# Reading the interface of a minibinder against a YwqK antitoxin

The target is a YwqK family antitoxin from a Helicobacter toxin-antitoxin system.

Target sequence: MKKILLYAVGCVALCACIQAQTLQECKSERDKISGCVEKGYYENGNVSYEAPYENGKQHGVAKEYYENGKLASEIPYENGKLHGVVKQYYENGSLQAQVTYENGNIVSGVCGDGKEIPNIHGLEEQKDIIHKIFESCRE

Starting minibinder sequence: MEEAKKFLKKAETAEEMFILFAYYEFEYAVKKFQENPGSKKLKKELEKAEKFFRKLYERYEKENQ

Predicted complex (target, then binder):
């Protein structure tokens, strides 16, 4: 009996850790200081996005999902700025493109098939750079 | 659509970036359909891309009201 109770307590502690992660879903701007994950949902109840926060800023890998539950995007943040490799996927799960950011700025783009996109520097706006990368990767 | 285009010019947050990517999927689907408007396949892909983009943009609008 005591051994079973000890295992049950251990299981509850693991569940409490999972519940603490769930309880840290963002409910207010204050929660974003101590650490929380902002979540959105589709009408079918599937998670549509997850955006982690820490110290009042986006920090960690934000994720977007298709309605069917497959990963659509991964967007890494550090201290509120895009930093790392952004990954975009097709609904079938294949990689569409990777866009590398440093300190909020695009530094490179690579297609899912490995084609590197040249000459993205000198474009003025993020939307135009993203457009060039994604259009090139569809050729 | 024009308001979304103007907004996405400065996308920074994760949700804004998700909308930016969905917008380019939709824009591409429009282009392909316009090049071959008789294609049932391309029409279906356009409708799917439009629906996905609208879901993300409407979610964003509701959260910012």
């Amino acid at each position: 009996m005591k051994k079973i109770l000890l295992y049950a307590v251990g299981c509850v502690a693991l569940c409490a850790c999972i519940q603490a992660q769930t309880l840290q879903e963002c409910k207010s701007e204050r929660d974003k200081i101590s650490g929380c994950v902002e979540k959105g949902y589709y009408e079918n109840g599937n998670v549509s996005y997850e955006a982690p926060y820490e110290n009042g800023k986006q920090h960690g890998v934000a994720k977007e999902y298709y309605e069917n539950g497959k990963l659509a995007s991964e967007i890494p943040y550090e201290n509120g700025k895009l930093h790392g490799v952004v990954k975009q996927y097709y609904e079938n799960g294949s990689l569409q493109a990777q866009v590398t950011y440093e300190n909020g700025n695009i530094v490179s783009g690579v297609c899912g098939d490995g084609k590197e996109i040249p000459n993205i520097h000198g474009l003025e706006e993020q939307k135009d750079i993203i457009h060039k990368i994604f259009e090139s990767c569809r050729e | 659509m024009e308001e979304a285009k103007k907004f996405l010019k400065k996308a920074e947050t994760a949700e804004e970036m998700f909308i930016l990517f969905a917008y380019y999927e939709f824009e591409y689907a429009v282009k392909k359909f316009q090049e071959n408007p008789g294609s049932k396949k391309l029409k279906k892909e356009l409708e799917k891309a439009e629906k996905f983009f609208r879901k993300l943009y409407e979610r964003y609008e509701k959260e910012n009201q």

All structures here, and all verdicts on whether binding rises, falls or holds steady, are computed rather than measured.

## The first helix and the central helix

Binder K9 lies against target E125 and K127, forming a salt bridge with the glutamate. What does K9->H do? Predicted binding is about the same, so the parent, the best design so far, remains the starting sequence. H9 still touches target K127 but loses the bridge, which suggests that this charge pair contributes little.

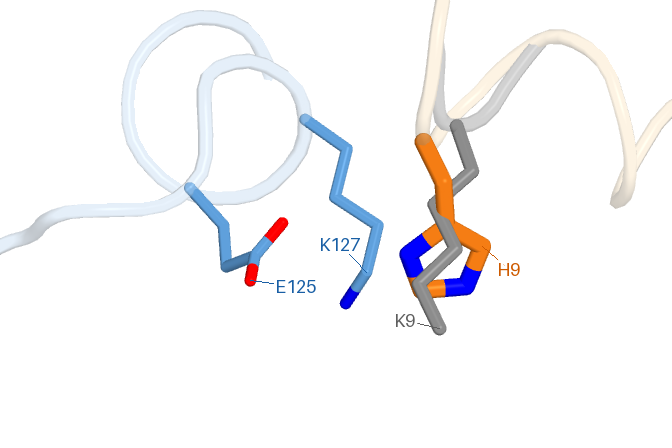
K9->H beside target E125 and K127, with the old side chain gray, the new one orange and target residues blue. These views use one predicted model apiece and draw its polar contacts as dashes; the text counts only contacts that most of the models share.

Binder F18 covers target Y49, A62, K63, E64, S73 and I75, while binder F52 rests on target Y66. How do F18->R and F52->L fare together? The result is a poorer predicted binder. R18 hydrogen bonds to target Y42 and the Y65 backbone but leaves most of the old patch, and L52 meets Y42 instead of Y66. Losing either aromatic ring could be responsible.

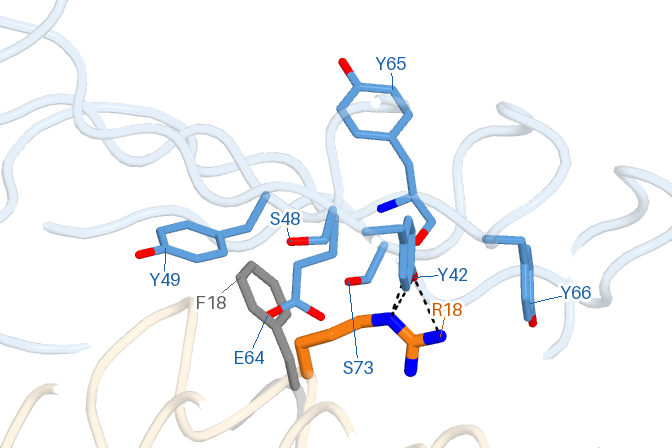
F18->R among target Y42, Y49, E64, Y65 and S73.

Does binder Y24 need its hydroxyl? It hydrogen bonds to the backbone of target K127 and lies along K127, I130 and H131, and Y24->F leaves just the ring. This replacement is expected to enhance affinity and joins the parent. F24 keeps those neighbors, adds target F134, and makes a backbone hydrogen bond to target R138. A plain ring probably suits the nonpolar surface of I130 and F134 better.

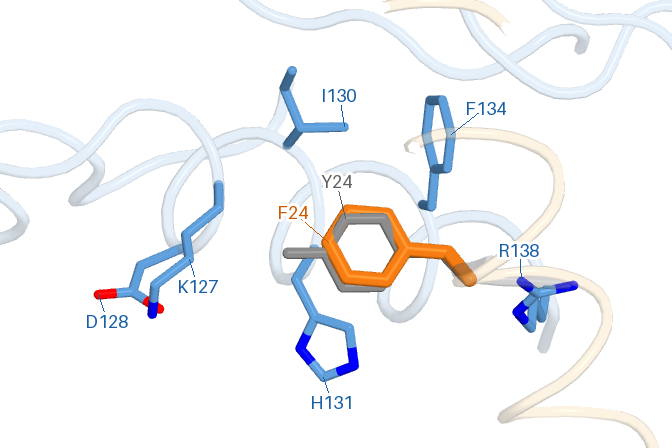
Y24->F near target K127, I130, H131, F134 and R138.

What if F24->L alters that same ring, while F21->K replaces a binder residue nestled among target S73, I75, V86, Q88, I130 and F134? The pair is predicted to bind more weakly. L24 retains the ring's nonpolar contacts, but K21 keeps only target Q88. A charge in this largely hydrophobic hollow is the likelier problem, although the trial does not separate the two.

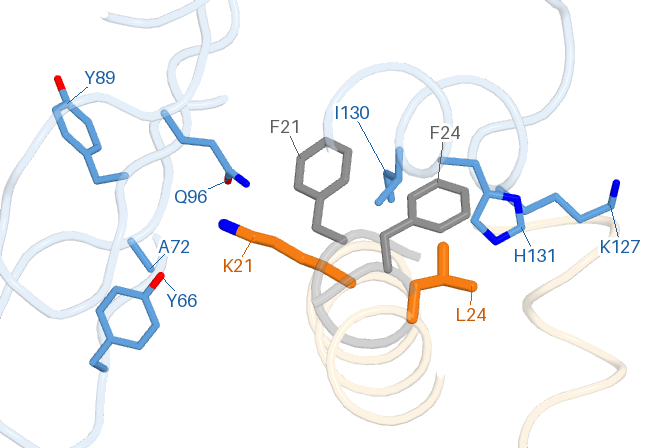
F21->K and F24->L with target Q96, K127, I130 and H131.

Binder L20 leans on target K127. Would the longer, more flexible side chain of L20->M matter? The predicted effect is neutral, and leucine stays. M20 also reaches target I130, but the extra contact brings no evident benefit.

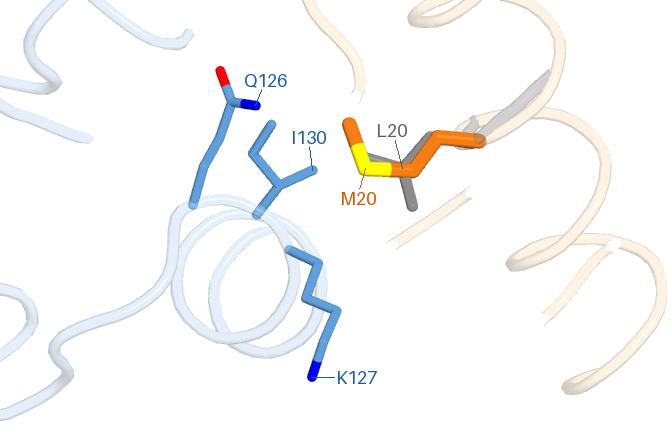
L20->M beside target Q126, K127 and I130.

## The loop region and the third helix

The backbone of binder A11 hydrogen bonds to target Q126, and binder K51 only grazes target E67. What follows from trimming both with A11->G and K51->A? The predicted effect is negative. G11 hardly meets Q126, A51 has no lasting contact, and the binder's loop loses backbone bonds to target Y77 and Q58. Glycine may loosen the helix leading into that loop, though the lost lysine could also matter.

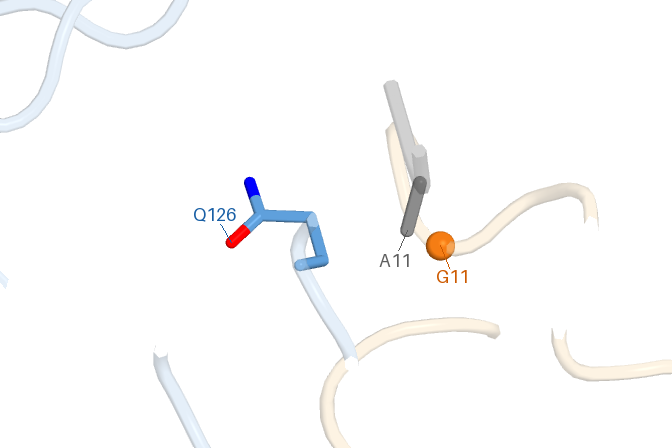
A11->G next to target Q126.

Binder F24 sits against target K127, I130, H131 and F134, and binder F52 against target E64 and Y66. What happens when F24->Y and F52->Y give each a hydroxyl? Together they are expected to reduce affinity. Y52 gains a hydrogen bond to target E64, while Y24 regains its bond to the K127 backbone and loses F134. Since phenylalanine was favored at 24 on its own, that reversal is the probable cost.

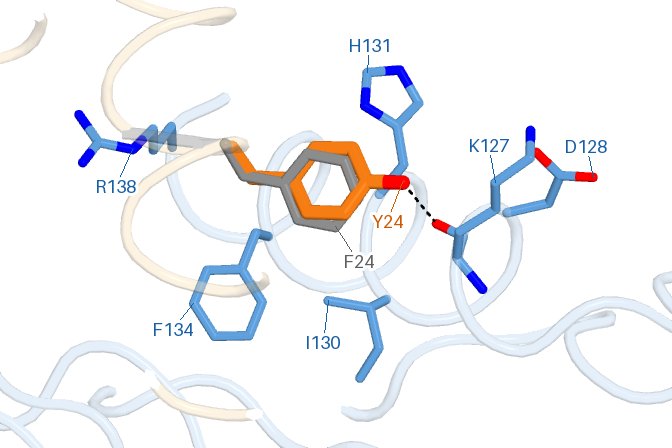
F24->Y near target K127, I130, H131 and F134.

Binder E12 bonds to target Y77 through its backbone, and binder E15 just brushes target Y49. How much changes with E12->N and E15->A? This is a far poorer predicted binder. N12 scarcely reaches Y77, A15 makes no stable contact, and binder A11 and T13 lose their backbone bonds to the target. The loop may be less well seated, but the old side chains' contacts do not explain so large a drop.

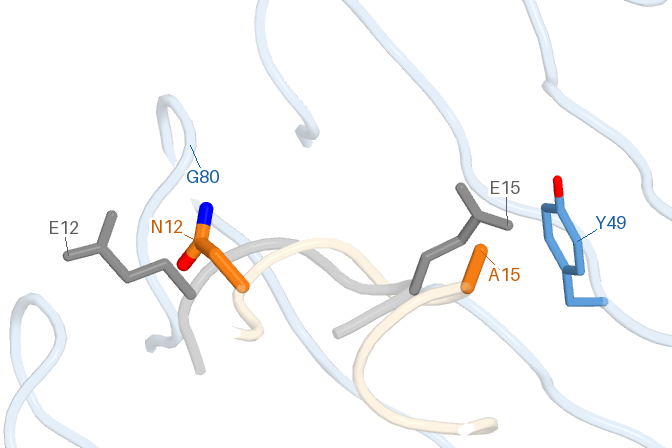
E12->N and E15->A with target Y49 and G80.

Binder A14 tucks against target Y77, with backbone bonds to Y77 and Q58, while binder E27 hydrogen bonds to target H131. What comes of the larger side chains in A14->K and E27->Y? The design is predicted to bind more weakly. Y27 loses its hydrogen bond, and K14 stretches across target Y49, A51, A62, E64 and I75. Binder F18 gives up target A62 and K63, so the lysine may compete for the same surface.

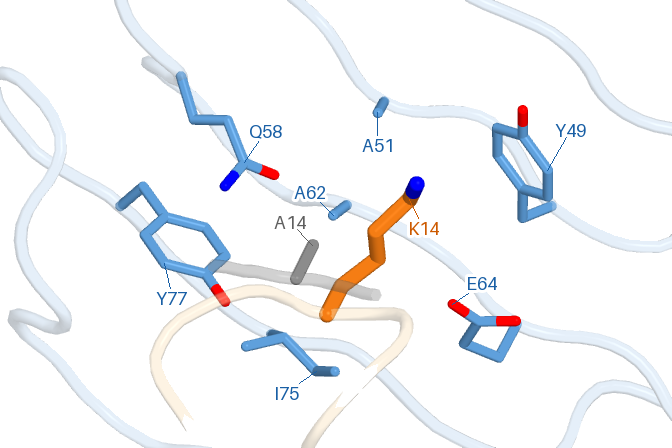
A14->K among target Y49, Q58, A62, E64, I75 and Y77.

And if binder E27, the partner of target H131, shrinks through E27->T, while K48->R alters the binder's salt bridge to target E91? Predicted affinity holds steady, and neither replacement is kept. R48 preserves the bridge and T27 makes no lasting contact, suggesting that the H131 bond is dispensable and that either positive residue serves at 48.

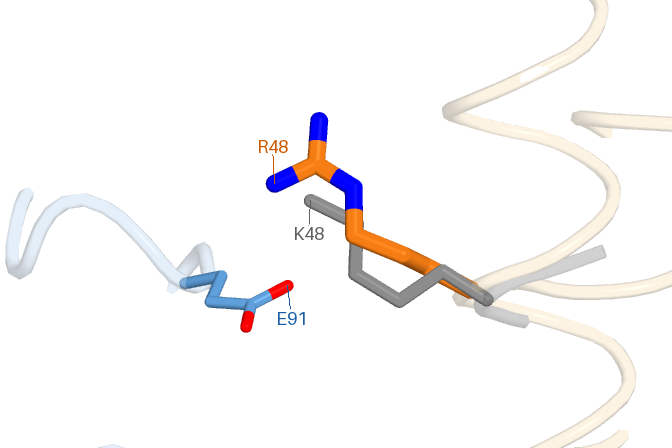
K48->R opposite target E91.

Binder R59 forms a salt bridge with target E64, hydrogen bonds to S48 and lies on Y49, whereas binder L8 only skims target K127. Where do L8->M and R59->Y lead? Their predicted effect is negative. M8 is as peripheral as the leucine, but Y59 loses both polar interactions and hardly touches Y49. That makes the missing arginine the more plausible cause.

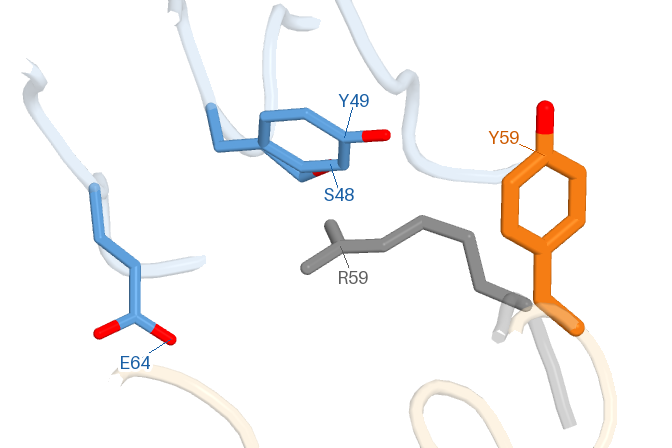
R59->Y beside target S48, Y49 and E64.

## The target's strands around Y49 and E64

Binder F18 fits against target A62, K63, E64, S73 and I75, with binder E15 at the fringe of target Y49. How do E15->Y and F18->Y suit this surface? They are expected to reduce affinity sharply. Y15 settles on Y49, while Y18 hydrogen bonds to target Y42 and the Y65 backbone and leaves A62 and I75. As with arginine, a polar group may draw residue 18 out of its nonpolar seat, although Y15 could share the blame.

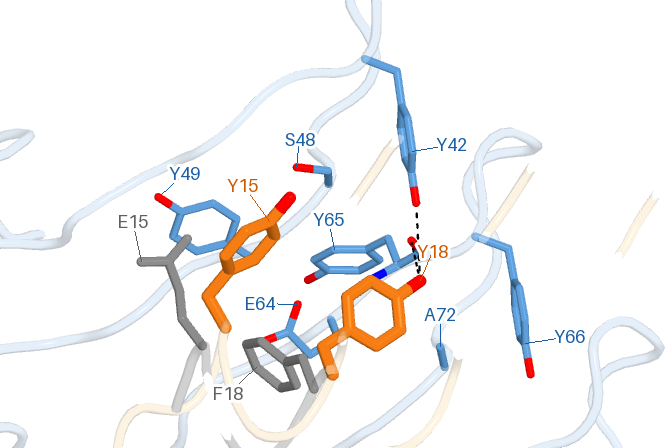
F18->Y and E15->Y near target Y42, Y49, E64, Y65 and A72.

What about F18->W alone, which offers a bigger ring to the patch around target A62 and I75? It gives a poorer predicted binder. The binder shifts, with W18 hydrogen bonding to target Y42 and lying over E64, Y65, Y66 and A72, and loop contacts with target Y77 are lost. Arginine, tyrosine and tryptophan all leave I75, so this site seems to prefer the size and nonpolar edge of phenylalanine.

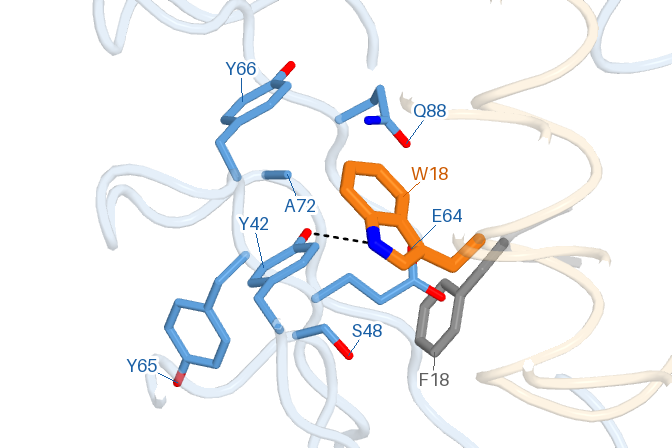
F18->W among target Y42, E64, Y65, Y66 and A72.

Binder E63 hydrogen bonds to target Y49 and sits close to target E38, and binder E15 makes only glancing contact with Y49. What do E15->N and E63->K bring? The design is predicted to bind more tightly and becomes the parent. K63 forms a salt bridge with E38, while N15 lightly touches E38 and Y49. Turning repulsion into attraction is the likely reason, and removing the nearby negative charge at 15 may help too.

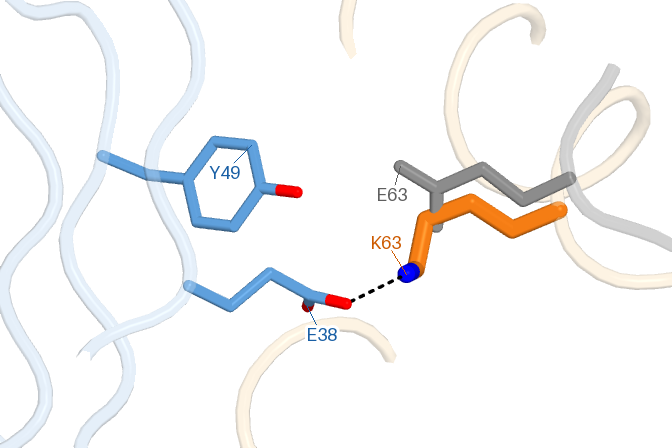
E63->K beside target E38 and Y49.

## The loop and the helical face beyond it

Binder T13 and A14 both make backbone bonds to target Y77, and A14 also bonds to target Q58. How does the loop take T13->F and A14->S? The predicted effect is negative. The binder moves, leaving F13 without a steady partner and S14 only just in reach of target Q126. Binder M17 picks up target V86, Y101 and I130, apparently too little to offset the lost loop bonds.

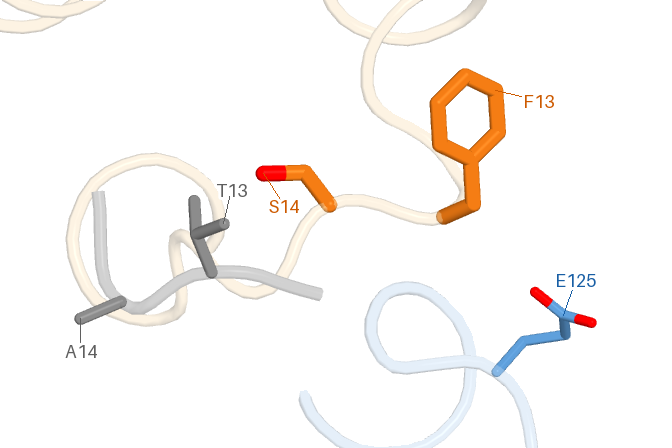
A14->S and T13->F near target E125, with the old binder overlaid on the new pose.

Binder F21 occupies the hollow lined by target I75, V86, I130 and F134, and binder F24 also touches I130 and F134. What is the effect of F21->L with F24->Y? The combination is expected to reduce affinity. L21 holds only target Q88 and F134, and Y24 again trades F134 for a bond to the K127 backbone. Leucine may be too small for the hollow, but the tyrosine alone could account for the result.

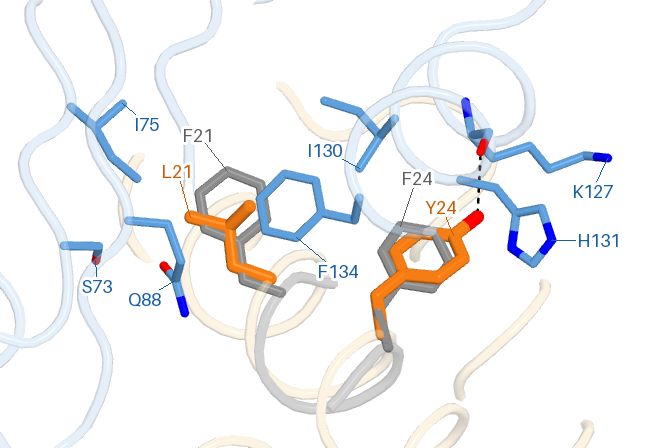
F21->L and F24->Y among target I75, Q88, K127, I130 and F134.

Binder Y28 rests against target R138. Does removing its hydroxyl with Y28->F make a difference? Predicted binding is essentially unchanged, so the parent keeps tyrosine. F28 meets the same arginine, which suggests that the ring supplies this contact.

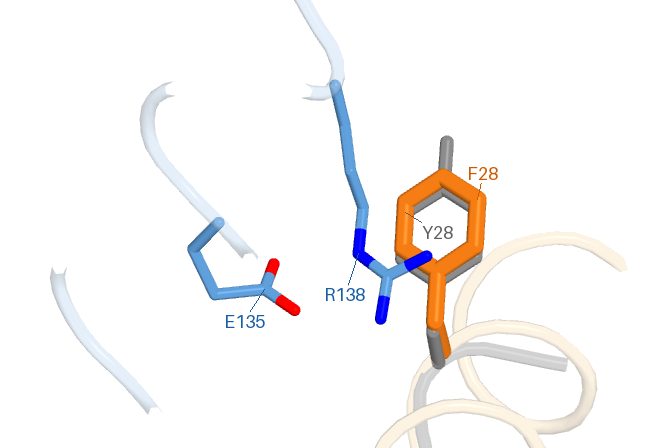
Y28->F beside target E135 and R138.

Binder M17 reaches target I75 and L82, and binder F52 touches target E64 and Y66. How do M17->V and F52->Y compare with the parent? They make a better predicted binder, and both are carried forward. The binder settles into a new position, with V17 against target V86, Y101 and I130 and Y52 still on Y66. Backbone bonds from binder residues 11 to 13 give way to new ones, from binder E12 to target K127 and from binder N15 to target Q126. Compact valine may allow a snugger fit, but neither replacement was tried alone.

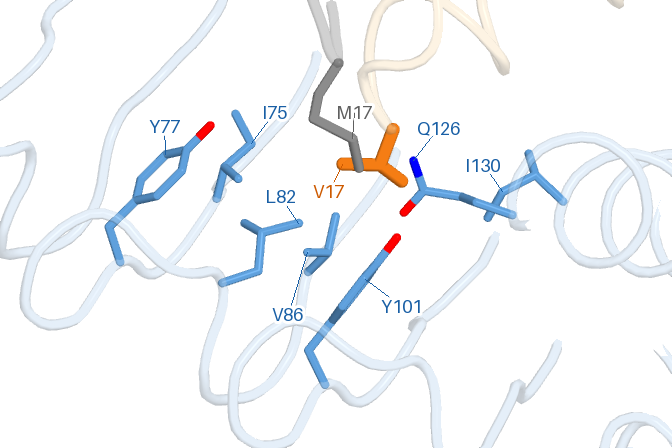
M17->V among target I75, L82, V86, Y101 and I130.

In this arrangement, binder R59 still lies on target Y49 and pairs with target E64. What happens when R59->M keeps a long side chain but removes the charge? The design is predicted to bind far more weakly, and arginine stays. M59 maintains the Y49 contact without the salt bridge, while binder L20 and Y28 lose touch with target Q126 and F134, respectively. The charge pair probably helps hold the whole binder in place.

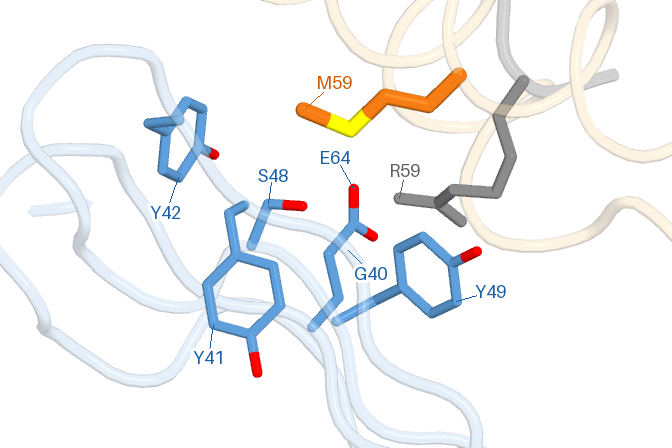
R59->M near target Y42, S48, Y49 and E64.

## The interface as a whole

The best design carries E15->N, M17->V, Y24->F, F52->Y and E63->K. It is a far better predicted binder than the start, and its interface is modelled with confidence.

Final sequence: MEEAKKFLKKAETANEVFILFAYFEFEYAVKKFQENPGSKKLKKELEKAEKYFRKLYERYEKKNQ

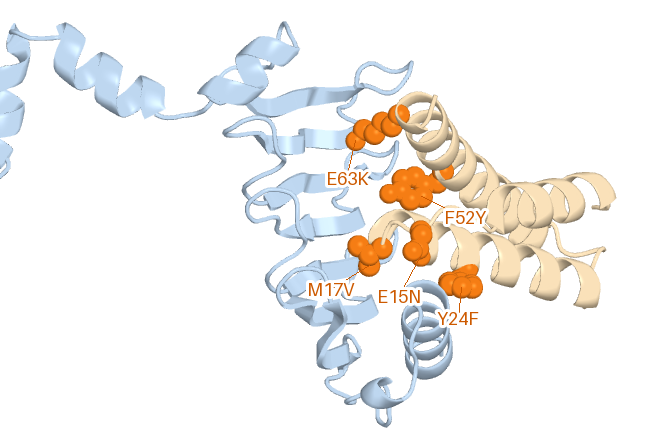
The final complex, with the target pale blue, the binder pale orange and the side chains that differ from the start as orange spheres.

The predictions favor a nonpolar face on the binder's central helix. F18 covers target E64 and I75, F21 sits among target A97, V99, I130, I133 and F134, and F24 lies along target K127, I130, H131 and F134. Every trial that replaced one of these phenylalanines lowered predicted affinity, though most also changed a second residue. A compact valine at binder position 17, facing target V86, Y101 and I130, is favored in combination with tyrosine at 52 on target Y66.

On the third helix, the predictions favor positive side chains opposite the target's glutamates. The clearest case is binder R59 with target E64. Lysine at binder position 63, which paired with target E38 when introduced, is favored together with asparagine at 15. Binder positions 9, 20, 27, 28 and 48 each accept at least one alternative with little predicted effect.

The models argue against polar or larger side chains at binder position 18, charged or smaller ones at 21, a hydroxyl at 24 and an uncharged residue at 59. They also suggest care at positions 11 to 14, where the binder meets the target mainly through its backbone, and where designs containing glycine or bulkier replacements were poorer predicted binders.